Client: How does a binder grip a site that combines a strand edge, with backbone groups to hydrogen-bond, and a patch of water-shunning side chains? My target is a MerR family DNA-binding transcriptional regulator from an unclassified Deinococcus, possibly just one domain.

Target: MMHISEFARQSGIHAQTLRRYHAQGLLVPEVDPHSGYRWYSSSQLHTARVIQSLRGAGCNVVLIRAMLHPSDAPDLLGQLEAYALTLRSQATHQQALAITIEGFLQRGKDTTLPDIHEFWNSLWLTPADAHIRVAFVGLKGGVGRTTNAIYTATLLQALGRNVAVVDVSGHGDGALTWARQASQRDKPLPFPVYTLRQYPDIAEDVDVIFDSTPRVEDFTAAALLADRLVLCVDAGGMVQ

Starting minibinder: MILVVINLRKIKEAKREGKSKEEIKKILTEEVMKEVKKAVEIYEKGGIPVNPDQVVSPILGYLFKLI

Modelled complex:
């Protein structure tokens, strides 16, 4: 158990933000009834990182609370649909997150939505595989493949998975560049980013997200290693 | 932009079983059409019409290079 100041230090989240998370019901510490001191467990470090990652991906507080506490969210599917529609009404650069959320809704579309954690796990994981191997590929440059790869890795880590990203290109215009820039801004990614050459050294029990260029050589290498491809397609660019 | 998720397991199994390139292309085509239909339904639910044939053709043209 940690006081809020030590928890803030270990999580990298300002104490003021942690107090706000408490008030919003996102992260609830044990409160000493006499002193009023907030006591956090070490297991809550993981939850705090999940919240921070989802906030960084653009999720609002209401949606994050619903995802963390699905028993308290009787209309979770409707809330996710409304959020996805809101994101689609925004600028083009927000579109990838809305599509990811809509993918969740489509894959979990039955009349009983009993567990959002099971739904999130089913999008990118199969229980029979034990470990994820998913490659993001844009069919041309500039279609958001790296952004989606980073966001997917963030979400998987938020769901308790051990995750790494592999930048297949090696040219420094993908996930490796993103990771370097994040570190330079004192906001390092919560997972490692490796080159393709480093992939054989990654433990088999680590989920791996590949960030691949559209070059045939890179894409072929990623397809050999991955079980699933996520293809980023400009499906109406000429019509829009 | 639309995201289409393709499960490669059937293709990899077909290659291990020694199936012909034409058989593998058929399996891939069926998988792509299935997943594009799912993805397009999400966009149409969000009010953005998408012609699935305009999504399927570029994907297959690209993925057939792997076979």
């Amino acid at each position: 158990m940690m006081h809020i100041s030590e928890f803030a230090r270990q999580s990298g989240i300002h104490a003021q933000t942690l107090r706000r998370y408490h008030a919003q019901g996102l992260l609830v510490p044990e409160v000493d009834p006499h002193s009023g001191y907030r006591w956090y467990s070490s297991s809550q470090l993981h939850t705090a990182r999940v919240i921070q990652s989802l906030r960084g991906a653009g999720c609002n507080v209401v949606l994050i609370r619903a995802m963390l506490h699905p028993s308290d969210a009787p209309d979770l599917l409707g809330q996710l649909e409304a959020y996805a529609l809101t994101l689609r009404s925004q600028a083009t650069h927000q579109q990838a997150l809305a599509i990811t959320i809509e993918g969740f809704l489509q894959r979990g579309k039955d009349t009983t939505l009993p567990d959002i954690h099971e739904f999130w796990n089913s999008l990118w994981l199969t229980p029979a595989d034990a470990h994820i191997r998913v490659a993001f590929v844009g069919l041309k440059g500039g279609v958001g493949r790296t952004t989606n790869a980073i966001y997917t890795a963030t979400l998987l880590q938020a769901l308790g998975r051990n995750v790494a990203v592999v930048d297949v290109s090696g040219h420094g215009d993908g996930a490796l560049t993103w990771a370097r820039q994040a570190s330079q801004r004192d906001k390092p990614l919560p997972f490692p980013v490796y080159t393709l050459r480093q992939y054989p050294d990654i433990a088999e029990d680590v989920d791996v997200i590949f960030d691949s260029t559209p070059r045939v050589e890179d894409f072929t290498a990623a397809a050999l290693l991955a079980d699933r491809l996520v293809l980023c397609v400009d499906a109406g660019g000429m019509v829009q | 932009m639309i995201l289409v998720v393709i499960n490669l397991r059937k293709i990899k199994e077909a290659k291990r079983e020694g199936k012909s390139k034409e058989e593998i292309k058929k399996i891939l085509t069926e998988e792509v059409m299935k997943e594009v239909k799912k993805a397009v339904e999400i966009y149409e639910k969000g009010g953005i019409p998408v012609n699935p044939d305009q999504v399927v053709s570029p994907i297959l043209g690209y993925l057939f290079k792997l076979i």

Consultant: The structures and binding effects here are all computed and await experimental confirmation. Initially, binder residues Ile2, Val4 and Ile6 pair backbones with the target's Val233, Leu231 and Leu229, while the binder's first and third helices pack nearby. Positions up to 67 are the binder's; higher numbers are the target's. Each mutant is built on and compared with the reference, the best design so far.

Client: Met1 touches target Cys232, Leu3 touches Asn148, Val230 and Cys232, and Lys45 has no steady partner. Does changing methionine 1 to tyrosine, leucine 3 to tyrosine and lysine 45 to tryptophan improve binding, or is it a liability?

Consultant: It's a predicted liability. Tyr1 adds Val143 and Asp234, Tyr3 hydrogen-bonds to Asn148, and Trp45 stays unengaged. The binder shifts, perhaps to accommodate the rings.

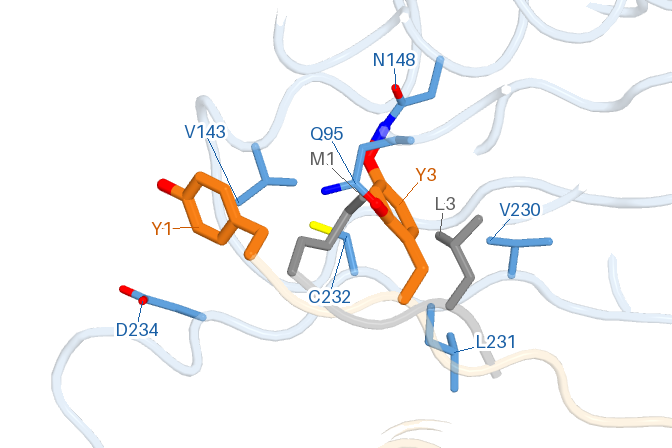
Methionine 1 to tyrosine and leucine 3 to tyrosine, old side chains gray and new orange, with target residues including Asn148 and Cys232 in blue. In every panel, a dashed line is a polar contact in that particular model; some don't hold up in repeat predictions, and the text doesn't count them.

Client: Ile59, in the third helix, rests on target Leu231 and Val233. Does a mutant with isoleucine 59 to glutamate and leucine 3 to valine lose affinity?

Consultant: Yes, a large loss is predicted, with no reliable placement of the binder. A charge against hydrophobic side chains is the likely problem, though Val3 may contribute.

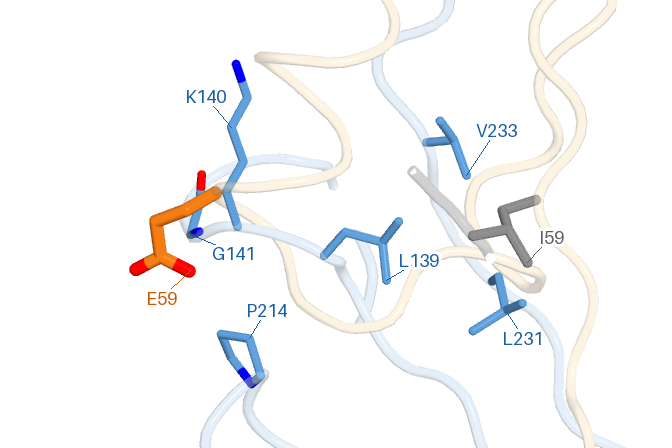
Isoleucine 59 to glutamate, laid onto the reference pose, near target Leu231 and Val233.

Client: Val5 contacts target Trp124, Arg228 and Val230; Arg9 forms a salt bridge with Asp129 but lies near the like-charged Arg228. If we introduce valine 5 to tyrosine and arginine 9 to tyrosine, should the binder improve?

Consultant: No, expect a decline. Tyr5 keeps only Val230 and Tyr9 grazes Asp227. Lost packing or the lost salt bridge could be responsible, despite Ile48 now reaching target Thr92.

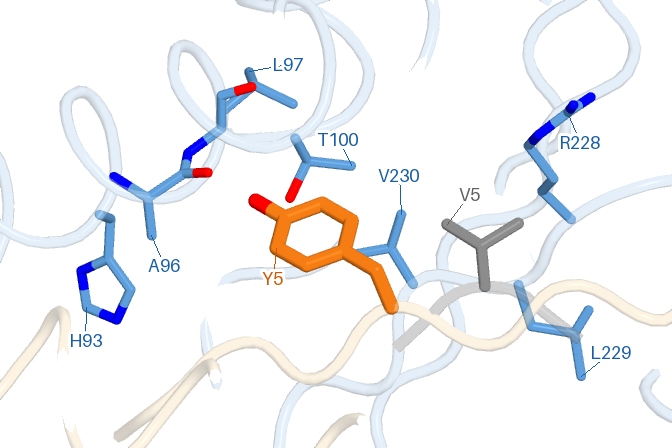
Valine 5 to tyrosine, with target Arg228 and Val230.

Client: Asn7 skims target Asp227 and Arg228. Leu8 nestles among Ala223, Asp227 and Leu229, bonding backbone to backbone with Asp227. Does changing asparagine 7 to tryptophan and leucine 8 to tyrosine reduce affinity?

Consultant: Yes, predicted affinity drops sharply. Trp7 lies against Arg228, Tyr8 keeps most of leucine's contacts, and Arg9 gains a backbone bond to Asp227. These contacts don't explain the drop.

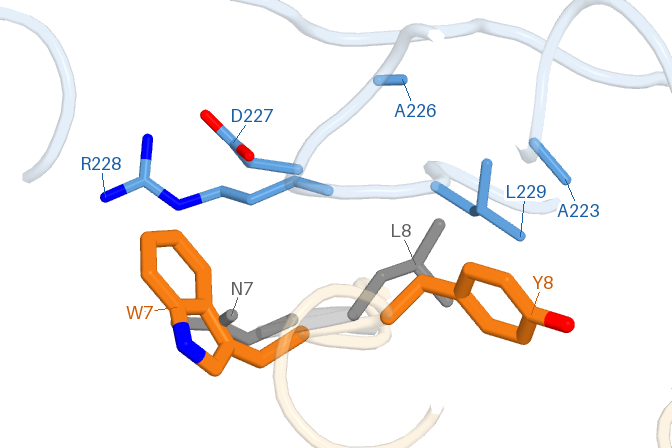
Asparagine 7 to tryptophan and leucine 8 to tyrosine, beside target Ala223, Asp227 and Arg228.

Client: Ile2 and Ile6 pair with the target strand, and Ile2 also leans on Val233. How does a mutant with isoleucine 2 to valine and isoleucine 6 to valine compare?

Consultant: It closely matches the reference in predicted affinity and isn't adopted. Val2 loses the side-chain contact, Val6 meets Leu231, and Lys65 reaches Val216. Both backbone bonds survive, plausibly because valine also suits strands.

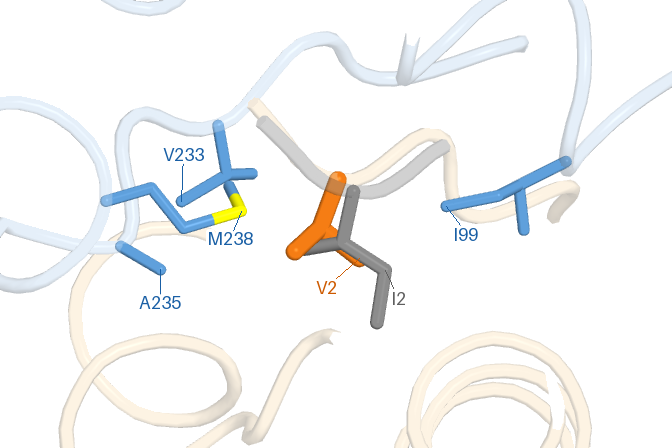
Isoleucine 2 to valine, near target Val233 and Ala235.

Client: Tyr62 covers target Val137, Leu139, Pro214 and Phe219 and hydrogen-bonds to Pro214's backbone. Gly46 has no steady partner, and Leu3 has its original ones. Do leucine 3 to lysine, glycine 46 to arginine and tyrosine 62 to valine help binding or hurt it?

Consultant: Neither; the prediction is neutral, so the reference stands. In a shifted pose, Lys3 contacts Ile116, Asn148 and Cys232, Arg46 brushes Asp115, and Val62 retains only Phe219. New contacts, including Lys65 with Val216, may offset the missing ring.

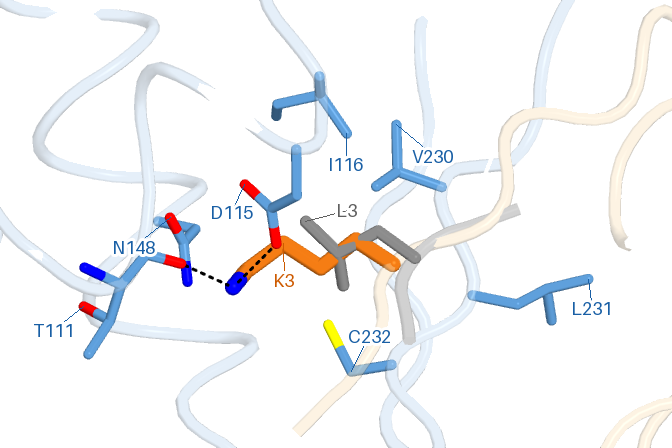
Leucine 3 to lysine, among target Ile116, Asn148 and Cys232.

Client: Ile6 pairs with target Leu229, and Lys12 hydrogen-bonds to the backbone of Ala223, Leu224 and Ala226. Does a mutant with isoleucine 6 to threonine and lysine 12 to glutamate lose affinity?

Consultant: Yes, the computed loss is severe, and no trustworthy complex emerges. Lys12 sits where a target helix ends, and carbonyl oxygens there should favor lysine over glutamate, but Thr6 could share the blame.

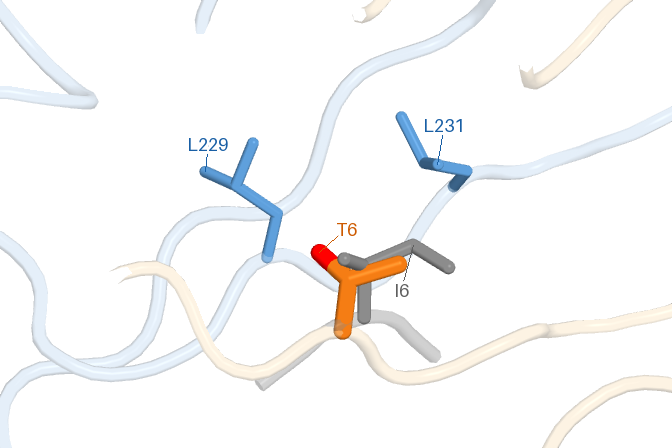
Isoleucine 6 to threonine, opposite target Leu229 and Leu231.

Client: Asn7 only skims target Asp227 and Arg228, as the loop residue Val50 does Ala235. With asparagine 7 to aspartate and valine 50 to isoleucine, should we expect improvement?

Consultant: Yes, improvement is expected, and this becomes the reference. Ile50 settles against Ala235 and Lys12 against Leu224, while Asp7 remains peripheral. Added packing or attraction to Arg228 could account for it.

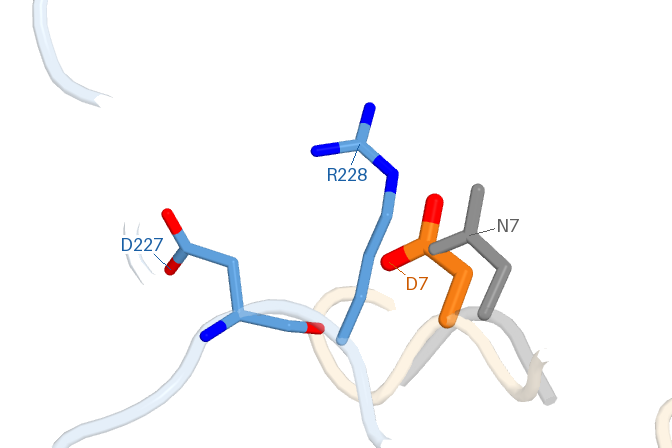
Asparagine 7 to aspartate, beside target Asp227 and Arg228.

Client: Leu3 now touches target Phe119, Val230 and Cys232, while Tyr62 keeps its patch and its bond to Pro214. Do leucine 3 to methionine and tyrosine 62 to phenylalanine reduce affinity?

Consultant: No, modelled affinity stays about level, and the reference remains. Met3 trades Phe119 for Asn148, the binder shifts, and Val5 leaves Val230. Phe62 loses the hydrogen bond but adds Leu231, possibly an even exchange.

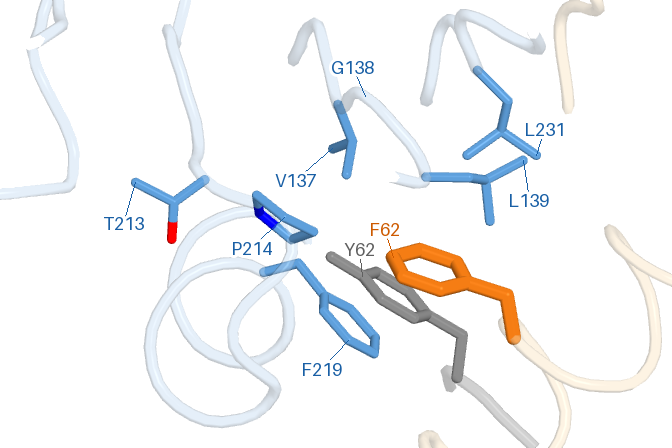
Tyrosine 62 to phenylalanine, with target Pro214, Phe219 and Leu231.

Client: Arg9 now rests on target Asp227, Gln54 grazes Ala235, and Tyr62 sits as before. How do arginine 9 to phenylalanine, glutamine 54 to isoleucine and tyrosine 62 to asparagine together compare with the reference?

Consultant: They fall short in predicted affinity. Phe9 hardly reaches Asp227, Ile54 has no lasting contact, and Asn62 keeps only Leu139. A small polar residue probably suits that hydrophobic patch poorly, though its effect isn't isolated.

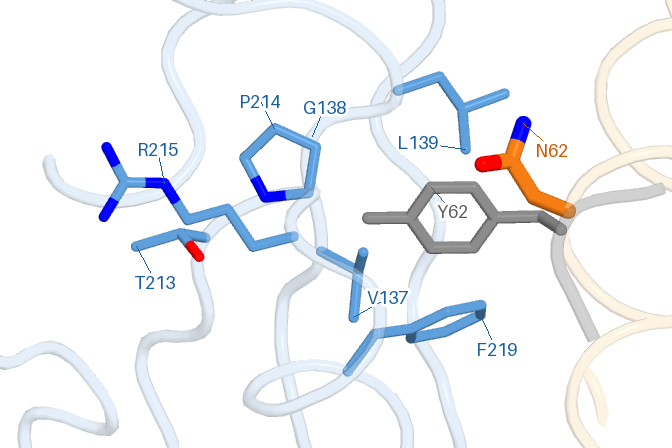
Tyrosine 62 to asparagine, with target Val137, Leu139 and Phe219.

Client: Ile2 pairs with target Val233 and touches Ala235, Val55 brushes both, and Ile59 covers Leu231 and Val233. Is combining isoleucine 2 to arginine, valine 55 to leucine and isoleucine 59 to alanine an improvement or a liability?

Consultant: It's a major predicted liability. Arg2 keeps the backbone bond and Leu55 meets Val233, but Ala59 scarcely reaches Leu139 and Leu231. The binder moves, and Lys12 loses its packing against Leu224. Missing bulk at 59 is one plausible cause.

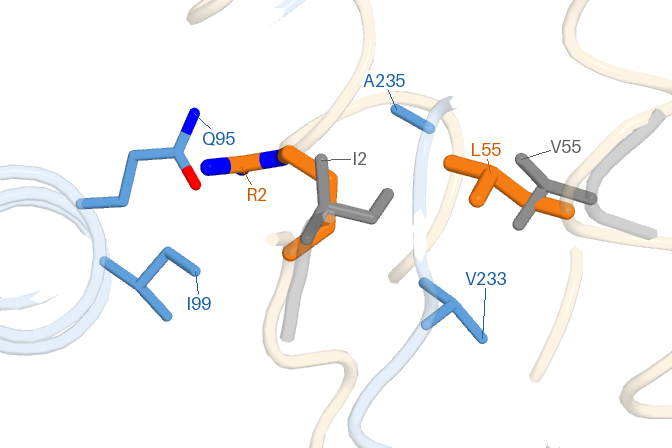
Isoleucine 2 to arginine and valine 55 to leucine near target Val233 and Ala235, with the old binder laid onto the new pose.

Client: Gly46 lies just within reach of target Pro114, Ile2 contacts Val233 and Ala235, and Tyr62 occupies its patch. Does a mutant with isoleucine 2 to leucine, glycine 46 to glutamine and tyrosine 62 to phenylalanine lose affinity?

Consultant: No, it gains predicted affinity and becomes the reference. Leu2 keeps the backbone bond, Gln46 presses on Pro114, and Phe62 again swaps its hydrogen bond for Leu231. Binder Leu3, Val5 and Ile42 gain Ile116, Phe119 and Asp115, respectively. Engaging that target helix may be the benefit, but no single mutation can take the credit.

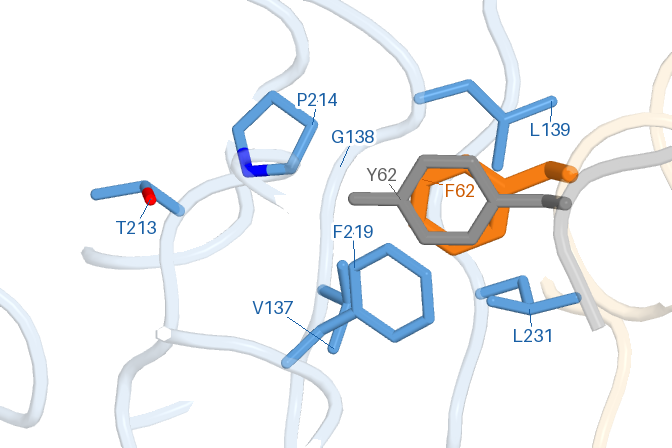
Tyrosine 62 to phenylalanine, among target Val137, Leu139, Phe219 and Leu231.

Client: Leu8 still sits among target Ala223, Asp227 and Leu229, Ile50 now skims Ala235, Met238 and Gln240, and Leu63 touches Leu231. Should leucine 8 to arginine, isoleucine 50 to methionine and leucine 63 to tyrosine improve the binder?

Consultant: No, expect a steep decline, with no dependable binding geometry. Charge at 8 or bulk at 63 might disrupt hydrophobic packing.

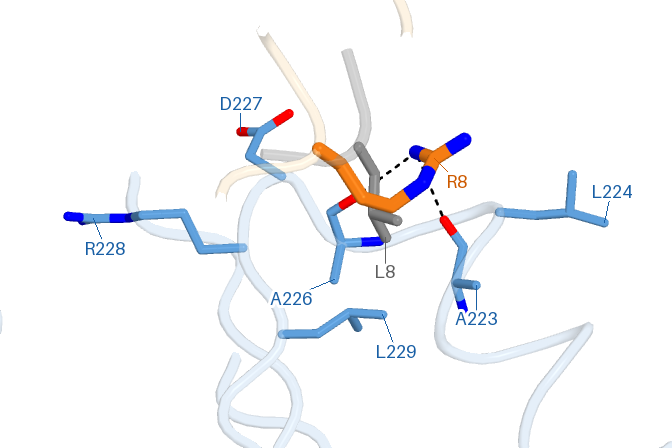
Leucine 8 to arginine, near target Ala223, Asp227 and Leu229.

Client: With Leu8 in that same niche, Leu2 pairs with target Val233, and Val5 touches Phe119, Arg228 and Val230. Do leucine 2 to valine, valine 5 to isoleucine and leucine 8 to arginine reduce affinity?

Consultant: Yes, computed affinity falls greatly. All three keep their contacts, and Arg8 adds a bond to Ala223's backbone. However, Lys12 loses its own bond there and its packing on Leu224, and Pro49 loses a backbone bond to target Gln240. Arginine may be displacing Lys12.

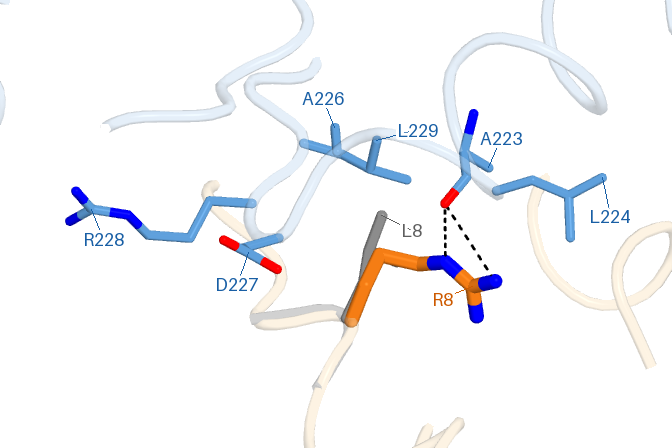
Leucine 8 to arginine, with target Ala223, Leu224 and Ala226.

Client: Leu3 now contacts target Asp115, Ile116, Val230 and Cys232; Ile59 covers Leu231 and Val233; Lys65 lies along Val216 and Phe219. How does a mutant with leucine 3 to phenylalanine, isoleucine 59 to serine and lysine 65 to valine compare?

Consultant: Its predicted affinity falls short of the reference. Phe3 exchanges Asp115 and Ile116 for Phe119 and Asn148, Val65 keeps lysine's partners, and Ser59 makes only glancing contacts. Pro49 also loses its bond to Gln240. Thinner packing at 59 again looks like a contributor.

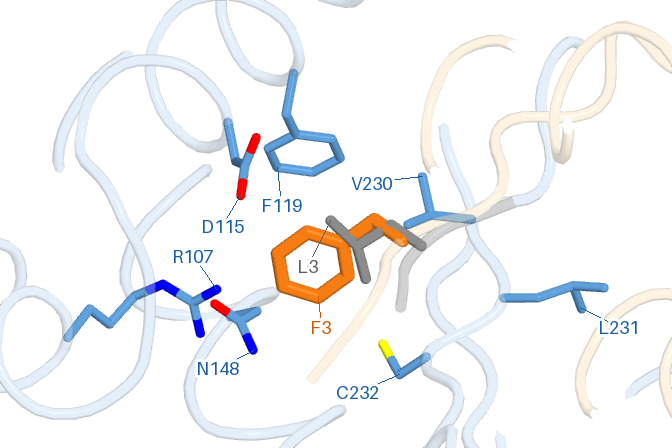
Leucine 3 to phenylalanine, among target Phe119, Asn148, Val230 and Cys232.

Client: Which design comes out best overall?

Consultant: The predictions favor the one carrying asparagine 7 to aspartate, valine 50 to isoleucine, isoleucine 2 to leucine, glycine 46 to glutamine and tyrosine 62 to phenylalanine. It outranks the start, and its interface is confidently modelled.

Final sequence: MLLVVIDLRKIKEAKREGKSKEEIKKILTEEVMKEVKKAVEIYEKQGIPINPDQVVSPILGFLFKLI

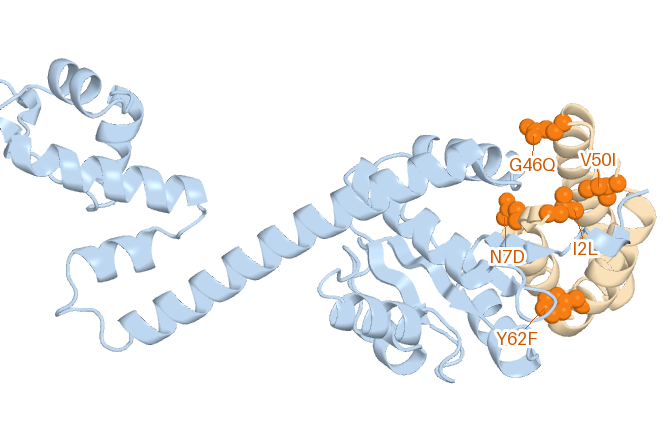
The whole final complex, target pale blue and binder pale orange, with side chains that differ from the start as orange spheres.

Client: So what does this target want from a binder?

Consultant: The predictions favor a strand whose positions 2, 4 and 6 pair with target Val233, Leu231 and Leu229, with some freedom among aliphatic side chains at 2 and 6. Beyond it, they favor leucine at 8 and a lysine at 12 that reaches the backbone around target Ala223. The third helix does best with a substantial hydrophobic residue at 59, leucines at 63 and 66, and phenylalanine or tyrosine at 62, although valine is tolerated there in one combination. The best design also brings Ile42, Tyr43 and Gln46 against the target helix at Pro114.

Because the mutations come in groups, the warnings are inferences. The predictions argue against small or charged residues at 59, arginine or tyrosine at 8, glutamate at 12, asparagine at 62, and aromatic rings at 3, 5 or 9.